# Tuning a nanobody against an Hpt domain

The target is an Hpt domain protein from Roseimaritima.

Target sequence: MNEHQKNRFSAALRRLAGDTDLLCCMASMVASDAEEVLAKLTRAIEAGDTASVSVTAHQLKGMLSTFETDSPVTELQELIDAARRHDAEATREQFQSLEPQLSELLAEISALQQRV

Starting nanobody (numbered sequentially along the chain): QVQLQESGGGLVAAGGSLRLSCAASGNDFIINIMGWYRQAPGKERELVASIFKDGSTRYADSVKGRFTISRDNAKNTVYLAMASLKPEDTAVYYCAAFAARRLGGGGYSEYSLLYWGQGTQVTVSS

Predicted complex (target, then binder):
């Protein structure tokens, strides 16, 4: 990991006792699966399928929580709550602002895979 | 929820040996990585050894050749065999597990949560 990555994930590294190799290994286990889950979430939002939104957003929140416990991961809980209320329009509105941040976080996690 | 129980710590003379055990209990989890971390007084917690589900291992440089991690997948138990112990190995040793949790409603999540044991004291006298 370079110094920018160590600063970006400093809170996650503290939770992992400073184990940078472990964080990179966890990124390797998660990165492609998390991209597939984000794509599934996007389709569920577009379809207004609040049951699928709830399940998929919960799955994505779990996958990302190793790396980030603040925004944008905290906003996934708001999305889950709106989906549980069957409020498809609220889920669409919340996801519209959230998706670019999730995509950026996934790119940062995926970049960790380039270490041995 | 995964619960971790360490055992096998104690007081030992320099050059001696100890074997730590950590049993993981719980349902609806796959444990991807188990390991041992240690914290000496006034220091941050550091990796000692870890073992992946596929059996691959990692060791801190300070313990290579002296410590051996092994795993019994049937018992969800990890062991740390410590030999040639030195006073600088004195620390609280914590078991850690990275586990994926099953979602309610029949779904399955591929994410890892870090679980810690309460720790076991290892003291190496000079």
């Amino acid at each position: 990991m370079n110094e920018h990555q160590k600063n970006r994930f400093s809170a996650a590294l503290r939770r992992l006792a400073g184990d940078t190799d472990l964080l990179c290994c966890m990124a390797s286990m998660v990165a492609s699966d998390a991209e597939e889950v984000l794509a599934k979430l996007t389709r569920a939002i577009e379809a207004g399928d609040t049951a699928s939104v709830s399940v998929t957003a919960h799955q994505l929140k779990g996958m990302l929580s190793t790396f980030e416990t603040d925004s944008p991961v905290t906003e996934l809980q708001e999305l889950i709550d709106a989906a549980r209320r069957h409020d498809a329009e609220a889920t669409r509105e919340q996801f519209q602002s959230l998706e670019p941040q999730l995509s950026e976080l996934l790119a940062e996690i995926s970049a960790l895979q380039q270490r041995v | 929820q995964v619960q971790l129980q360490e055992s096998g710590g104690g007081l030992v003379a320099a050059g001696g040996s100890l074997r730590l055990s950590c049993a993981a209990s719980g349902n609806d989890f796959i444990i991807n990585i188990m390991g041992w971390y240690r914290q000496a007084p006034g220091k941050e917690r550091e990796l000692v050894a870890s073992i992946f589900k596929d059996g691959s291992t990692r060791y801190a440089d300070s313990v290579k050749g002296r410590f051996t991690i092994s795993r019994d997948n049937a018992k969800n138990t990890v062991y740390l065999a410590m030999a040639s112990l030195k006073p600088e190995d004195t620390a609280v040793y914590y078991c850690a597990a990275f586990a994926a949790r099953r979602l309610g409603g029949g779904g399955y999540s591929e994410y890892s949560l870090l679980y810690w044991g309460q720790g076991t004291q290892v003291t190496v006298s000079s």

All structures and binding effects here come from computation, with nothing measured in a lab.

## Trial 1: Phe98Ala and Leu103Phe

Q: In the binder's CDR3 loop, Phe98 rests against the target's Met26, and Leu103 grazes its Gln59. Is the Phe98Ala/Leu103Phe variant predicted to lose affinity?

A: No, it gains a great deal of predicted affinity and becomes the template, the design that further mutations build on. The binder repositions, with Ala98 meeting target Met29 and Phe103 meeting target Met63. Binder Ile33, Arg58 and Leu113 pick up target Cys25, Asp21 and Val30, respectively, while binder Ser112 loses its backbone hydrogen bond to target Thr66. Removing bulk at 98 may allow a better fit, though this trial cannot separate the two mutations.

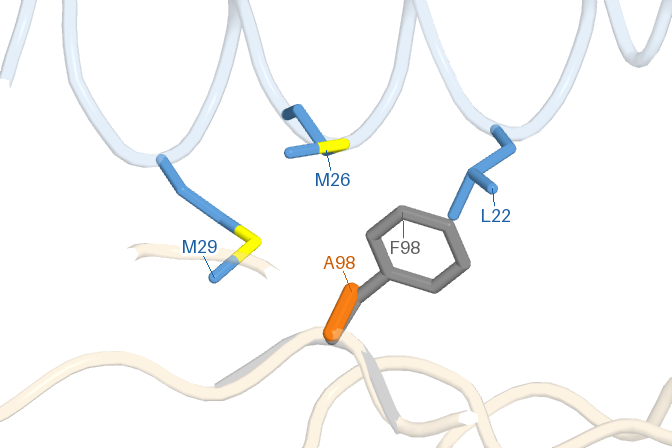
Phe98Ala near target Leu22, Met26 and Met29, with the old binder overlaid on the new pose (old side chain gray, new orange, target residues blue). In every panel, a dashed line is a polar contact in that particular model; the text counts only contacts that most of the models share.

## Trial 2: Ile33Val and Ser112Asp

Q: Binder Ile33, in CDR1, touches target Leu22 and Cys25, while Ser112, in CDR3, has no stable partner. Judge the Ile33Val/Ser112Asp variant: does predicted binding drop?

A: No, it climbs, and both mutations join the template. Val33 keeps only target Cys25, and Asp112 finds no lasting contact. The contacts don't explain the gain.

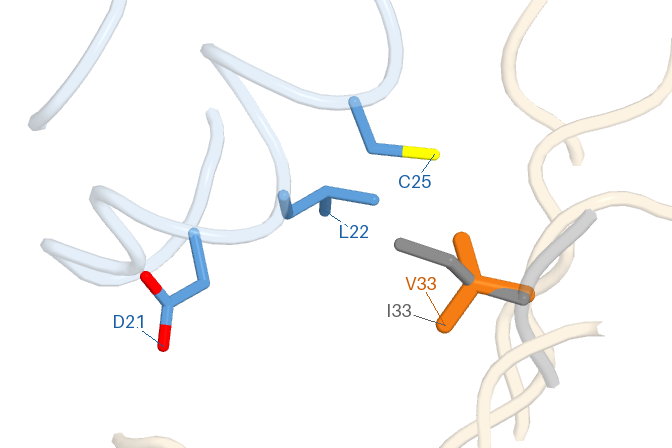
Ile33Val beside target Asp21, Leu22 and Cys25.

## Trial 3: Ala100Gly and Leu113Ala

Q: In CDR3, binder Ala100 brushes target Met29, and Leu113 nestles against target Met26 and Val30. Any predicted binding penalty from Ala100Gly with Leu113Ala?

A: Yes, a large one, so the template stands. Neither smaller residue holds a contact, the binder moves, and its Tyr111 leaves target Met63. Losing leucine's hydrophobic packing is a plausible cause, though glycine may also loosen the loop.

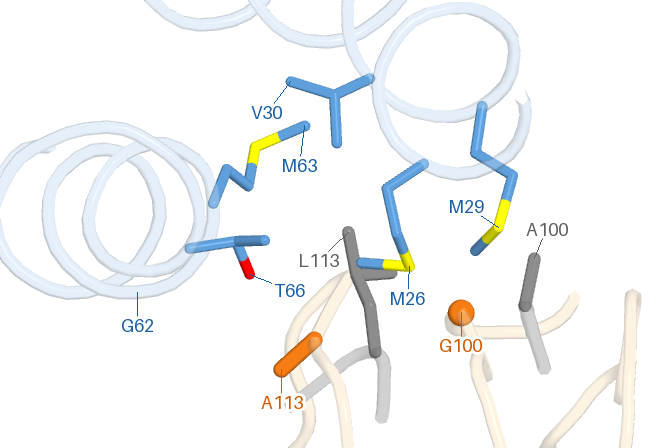
Leu113Ala and Ala100Gly with target Met26, Met29, Val30, Met63 and Thr66.

## Trial 4: Phe103Arg

Q: In the current template, binder Phe103 has no consistent contact with the target. After Phe103Arg, is the binder predicted to attach better?

A: No, about as before, and Phe103 stays. Arg103 forms salt bridges with target Asp33 and Glu36, but exposed charge pairs often barely repay the cost of shedding water, which may apply here.

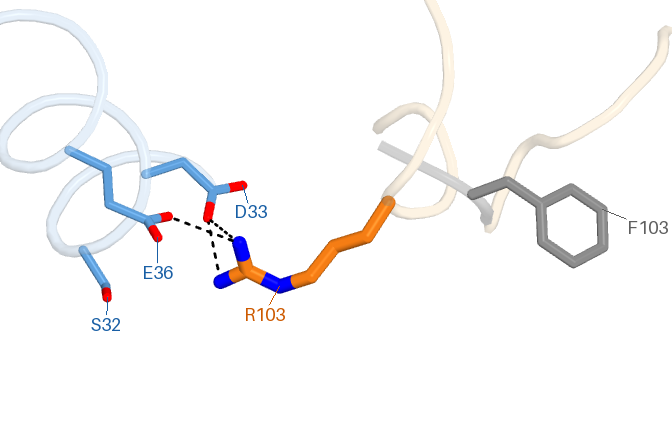
Phe103Arg near target Ser32, Asp33 and Glu36.

## Trial 5: Tyr111Asn and Leu114Val

Q: In CDR3, binder Tyr111 lies against target Gly62 and Met63, and Leu114 against target Leu16. Is Tyr111Asn with Leu114Val a neutral change for predicted binding?

A: No, it is strongly detrimental and is discarded. Asn111 loses hold of the target, although Val114 reaches target Leu16, Leu22 and Met26. The binder settles differently, its Tyr108 taking up target Met63 and its Ala98 leaving target Met29. A small polar amide probably cannot replace the ring at 111, but Val114 may share the blame.

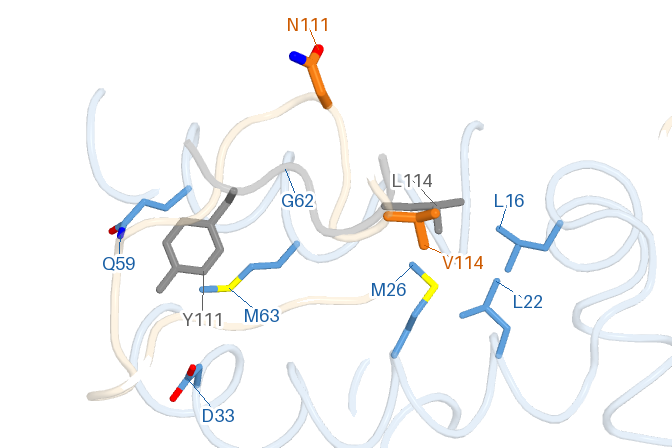
Leu114Val and Tyr111Asn with target Leu16, Leu22, Met26, Gly62 and Met63.

## Trial 6: Tyr108Phe

Q: Binder Tyr108, in CDR3, lightly touches target Val55 and His58. Does the Tyr108Phe variant lose modelled affinity?

A: No, modelled affinity is preserved, and the template keeps tyrosine. Phe108 contacts target Val30, Asp33 and Met63, while binder Leu114 trades target Leu16 for Leu22. The hydroxyl at 108 seems dispensable.

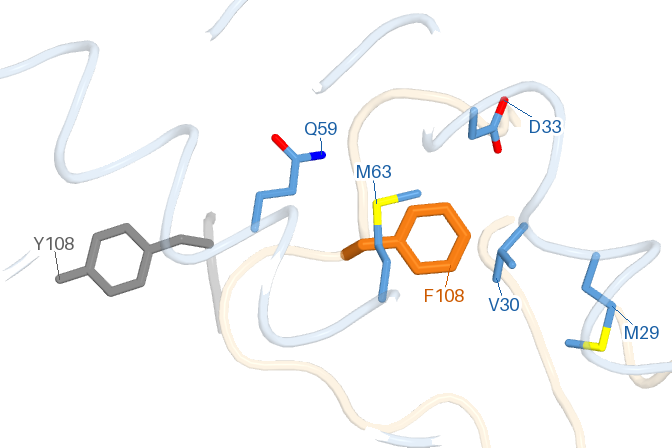
Tyr108Phe near target Val30, Asp33 and Met63, with the old binder overlaid on the new pose.

## Trial 7: Phe52Tyr

Q: Binder Phe52, in CDR2, sits against target Asp21 and Cys25. Judge the Phe52Tyr variant: does computed binding drop?

A: No, it climbs, and Tyr52 enters the template. The ring keeps both contacts and adds a hydrogen bond to the backbone of target Leu22. That likely explains the gain: the hydroxyl finds a polar partner without sacrificing any packing.

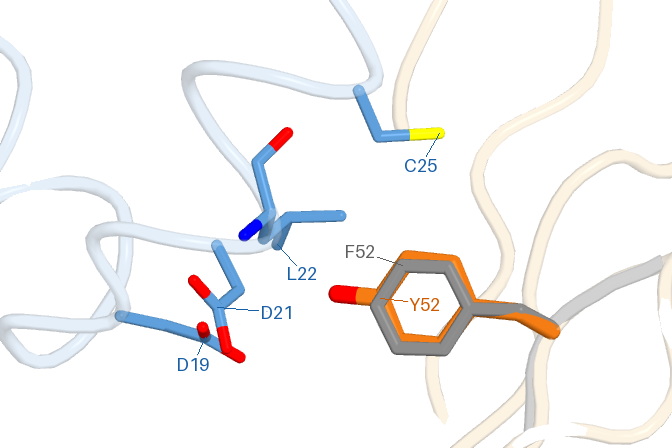
Phe52Tyr beside target Asp21, Leu22 and Cys25.

## Trial 8: Tyr111Trp

Q: Binder Tyr111 covers target Gly62 and Met63. Any expected binding penalty from Tyr111Trp?

A: None, and no bonus either, so Tyr111 remains. Trp111 keeps target Met63 and exchanges Gly62 for Val30. Either large ring appears able to cover this nonpolar surface.

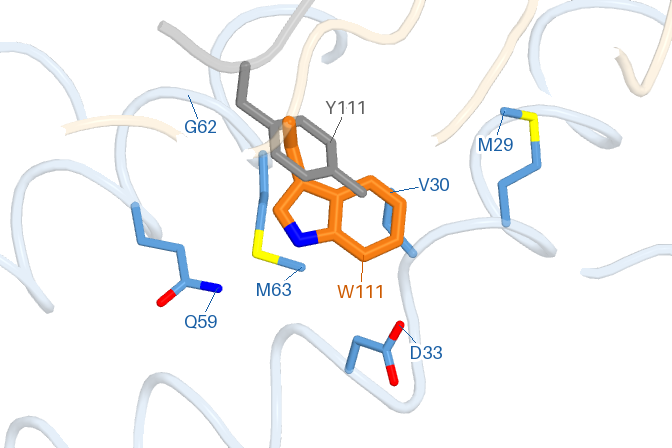
Tyr111Trp with target Val30, Gly62 and Met63.

## Trial 9: Ala98Phe and Phe103Arg

Q: Binder Ala98 touches target Met29, while Phe103 lacks a regular partner. With Ala98Phe and Phe103Arg, does the modelled binder attach better?

A: No, it is predicted to attach far less well, and the pair is dropped. Phe98 contacts target Leu22, Met26 and Met29, and Arg103 pairs with target Asp33. But the binder shifts, and its Leu113 loses target Met26 and Val30. Since Phe103Arg was neutral earlier, suspicion falls on the ring at 98.

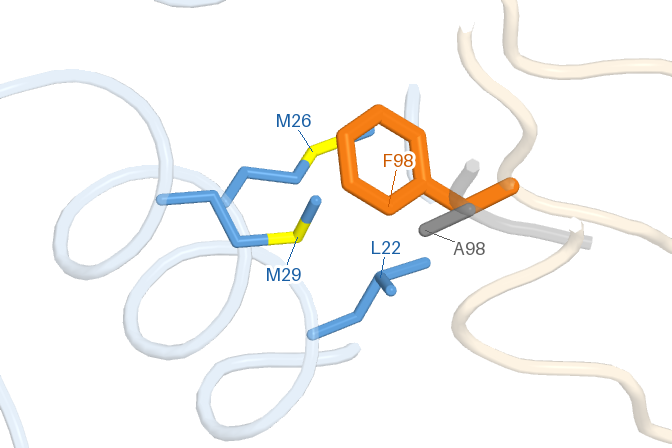
Ala98Phe among target Leu22, Met26 and Met29.

## Trial 10: Ala98Phe

Q: Binder Ala98 offers target Met29 just a methyl group. Is Ala98Phe alone neutral for predicted binding?

A: No, it is highly detrimental, so alanine stays. Phe98 touches target Met26 and Met29, but the pose changes and binder Leu113 loses target Val30. New contacts from binder Val33 to target Leu22 and binder Tyr111 to target Asp33 don't compensate. The ring probably crowds out a better arrangement, which suggests that Phe98Ala mattered in trial 1.

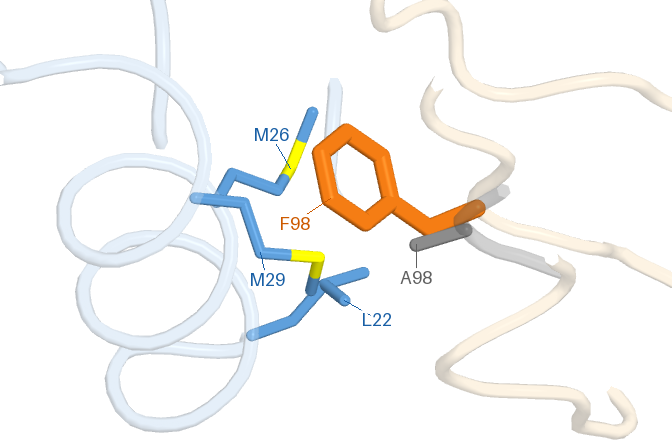
Ala98Phe alone, with target Leu22, Met26 and Met29.

## Trial 11: Glu110Ala

Q: Binder Glu110, in CDR3, only skims target His58. Is the Glu110Ala variant expected to lose affinity?

A: No, predicted affinity is preserved, and the template is unchanged. Ala110 makes no lasting contact, so the glutamate was probably contributing little.

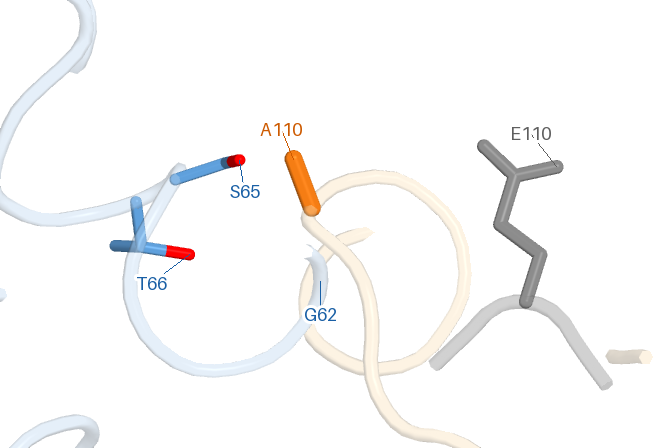
Glu110Ala near target Gly62, Ser65 and Thr66, with the old binder overlaid on the new pose.

## Trial 12: Ala98Phe and Glu110Ala

Q: Binder Ala98 meets target Met29, and Glu110 grazes target His58. Judge the Ala98Phe/Glu110Ala variant: does predicted binding drop?

A: Yes, it drops sharply, and neither mutation is kept. Phe98 contacts target Leu22 and Met26, and Ala110 reaches target Met63. Binder Tyr52 loses target Asp21 and its hydrogen bond to target Leu22, and binder Leu113 again loses target Val30. Given trials 10 and 11, bulk at 98 is the likely cause.

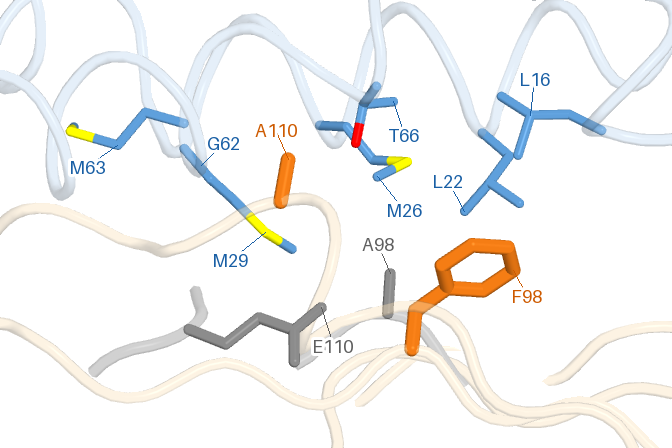
Ala98Phe and Glu110Ala with target Leu22, Met26, Met29 and Met63.

## Trial 13: Val33Tyr

Q: Binder Val33 now makes only glancing contact with target Leu22 and Cys25. Any computed binding penalty from Val33Tyr?

A: None, and no bonus either, so valine stays. Tyr33 hydrogen-bonds to target Asp19 and lies against it, Asp21, Leu22 and Cys25. Binder Tyr52 gives up target Cys25 and the Leu22 backbone, bonding to target Asp21 and Gln114 instead. The two tyrosines may compete for one patch, cancelling any gain.

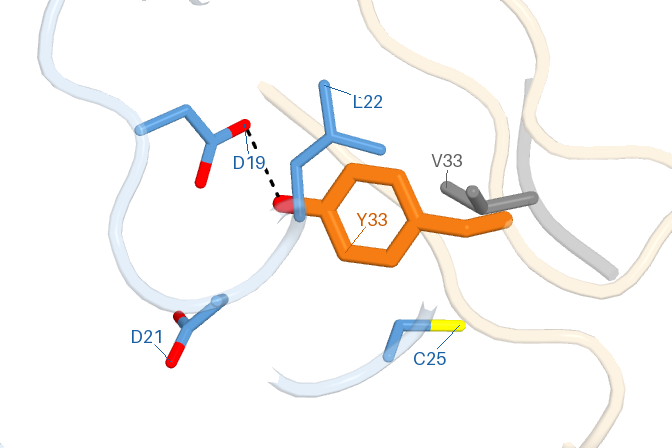
Val33Tyr beside target Asp19, Asp21, Leu22 and Cys25.

## Trial 14: Phe103Arg and Glu110Ala

Q: Binder Phe103 has no settled partner, and Glu110 brushes target His58. After Phe103Arg and Glu110Ala, is the binder expected to attach better?

A: No, about as before, and the template holds. Arg103 forms a salt bridge with target Asp33, Ala110 stays free, and binder Leu114 adds target Met26. Both mutated positions seem peripheral, as they did separately.

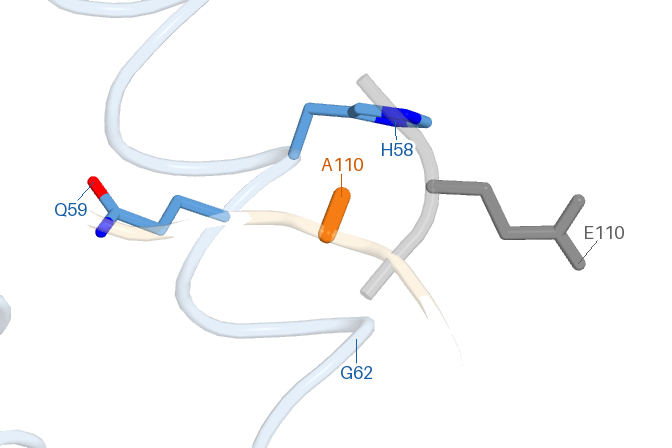
Glu110Ala near target His58, Gln59 and Gly62.

## Trial 15: Ala98Ser and Leu113Phe

Q: Binder Ala98 rests on target Met29, and Leu113 on target Met26 and Val30. Is Ala98Ser with Leu113Phe neutral for modelled binding?

A: No, it is severely detrimental and is set aside. The modelled placement is too uncertain to read contacts from. A hydroxyl beside methionine or an oversized ring at 113 could each be responsible.

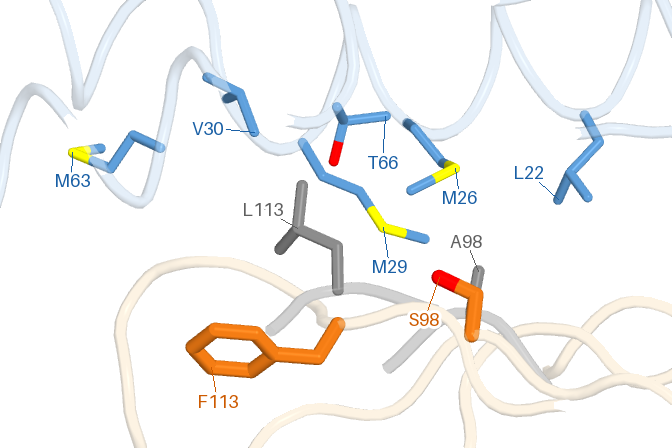
Leu113Phe and Ala98Ser with target Met26, Met29 and Val30.

## Trial 16: Ala100Val

Q: Binder Ala100 just reaches target Met29. Does the Ala100Val variant lose predicted affinity?

A: No, it is preserved, and the template keeps alanine. Val100 sits more fully against target Met29, so there seems to be room for extra bulk but little reward for it.

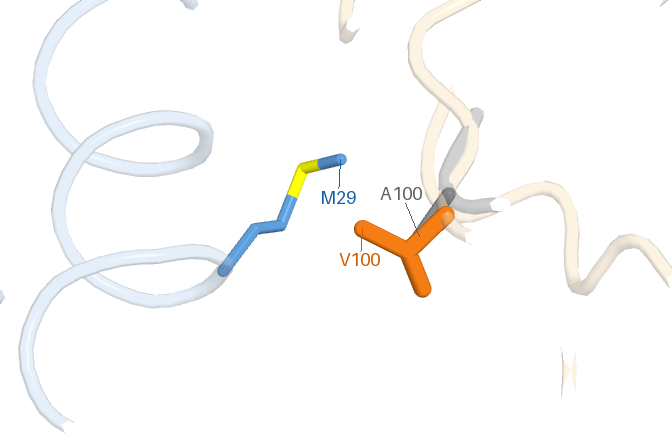
Ala100Val beside target Met29.

## Trial 17: Glu110Tyr

Q: Binder Glu110 has only its faint contact with target His58. Judge the Glu110Tyr variant: does expected binding drop?

A: No, it holds steady, and Glu110 remains. Tyr110 merely brushes target Gly62. With acidic, small and aromatic residues faring alike, this position probably lies outside the core interface.

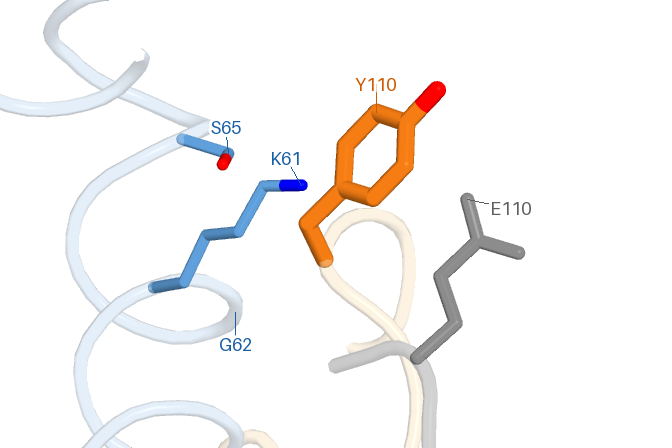
Glu110Tyr near target Lys61, Gly62 and Ser65, with the old binder overlaid on the new pose.

## Trial 18: Arg58Glu and Tyr111Phe

Q: Binder Arg58, in CDR2, forms a salt bridge with target Asp21, and Tyr111 lies on target Gly62 and Met63. Any predicted binding penalty from Arg58Glu with Tyr111Phe?

A: Yes, a heavy one, and the pair is rejected. The binder moves, Glu58 puts negative charge close to target Asp19 and Asp21, and Phe111 keeps only target Met63. Repulsion replacing a salt bridge is the likeliest reason, although neither mutation is tested alone.

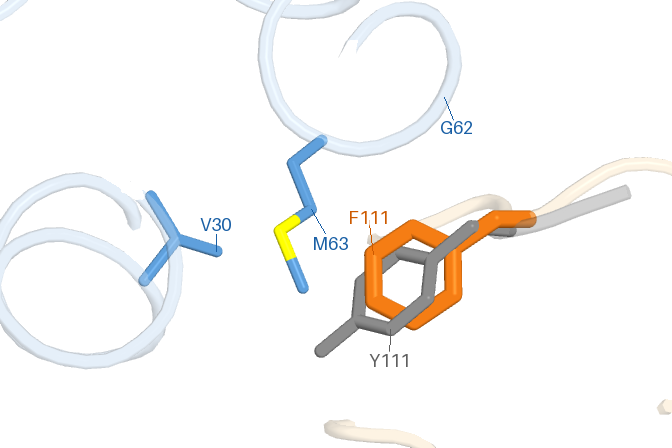
Tyr111Phe with target Val30, Gly62 and Met63.

## What this target wants

The best design is the template from trial 7, carrying Ile33Val, Phe52Tyr, Phe98Ala, Leu103Phe and Ser112Asp. It is predicted to bind far better than the starting nanobody, with moderate confidence in the modelled interface.

Final sequence: QVQLQESGGGLVAAGGSLRLSCAASGNDFIINVMGWYRQAPGKERELVASIYKDGSTRYADSVKGRFTISRDNAKNTVYLAMASLKPEDTAVYYCAAAAARRFGGGGYSEYDLLYWGQGTQVTVSS

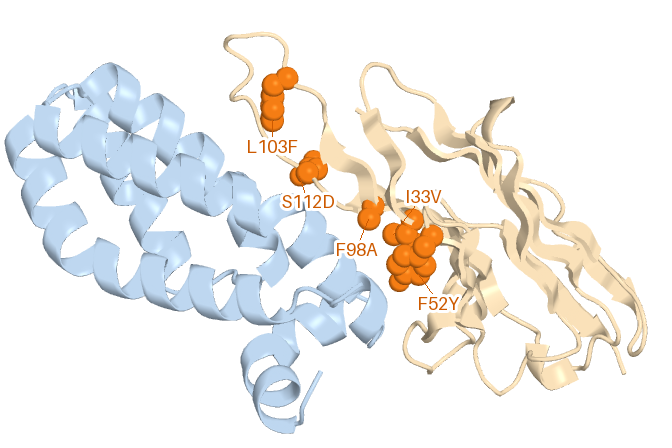
The final complex, target pale blue and binder pale orange, with side chains that differ from the start as orange spheres.

On the target's hydrophobic helical surface, the predictions favor a small alanine at binder position 98 against Met29, a leucine at 113 against Met26 and Val30, and tyrosine or tryptophan at 111 over Met63. Binder Asn32 also touches target Met29.

Around the target's acidic Asp19 and Asp21, they favor binder Tyr52, which adds a hydrogen bond to the target's Leu22 backbone, and a positive Arg58. Binder framework residues Tyr37 and Arg45 contact target Ala17, with Tyr37 also bonding to target Asp19, though neither is varied here.

The clearest thing to avoid is phenylalanine at binder position 98. Shrinking 111 or 113, enlarging 113, making 98 polar and making 58 acidic also look risky, though each is seen only alongside another mutation. Binder positions 33, 100, 103, 108 and 110 tolerate substitutions, but extra contacts there bring no predicted gain on their own.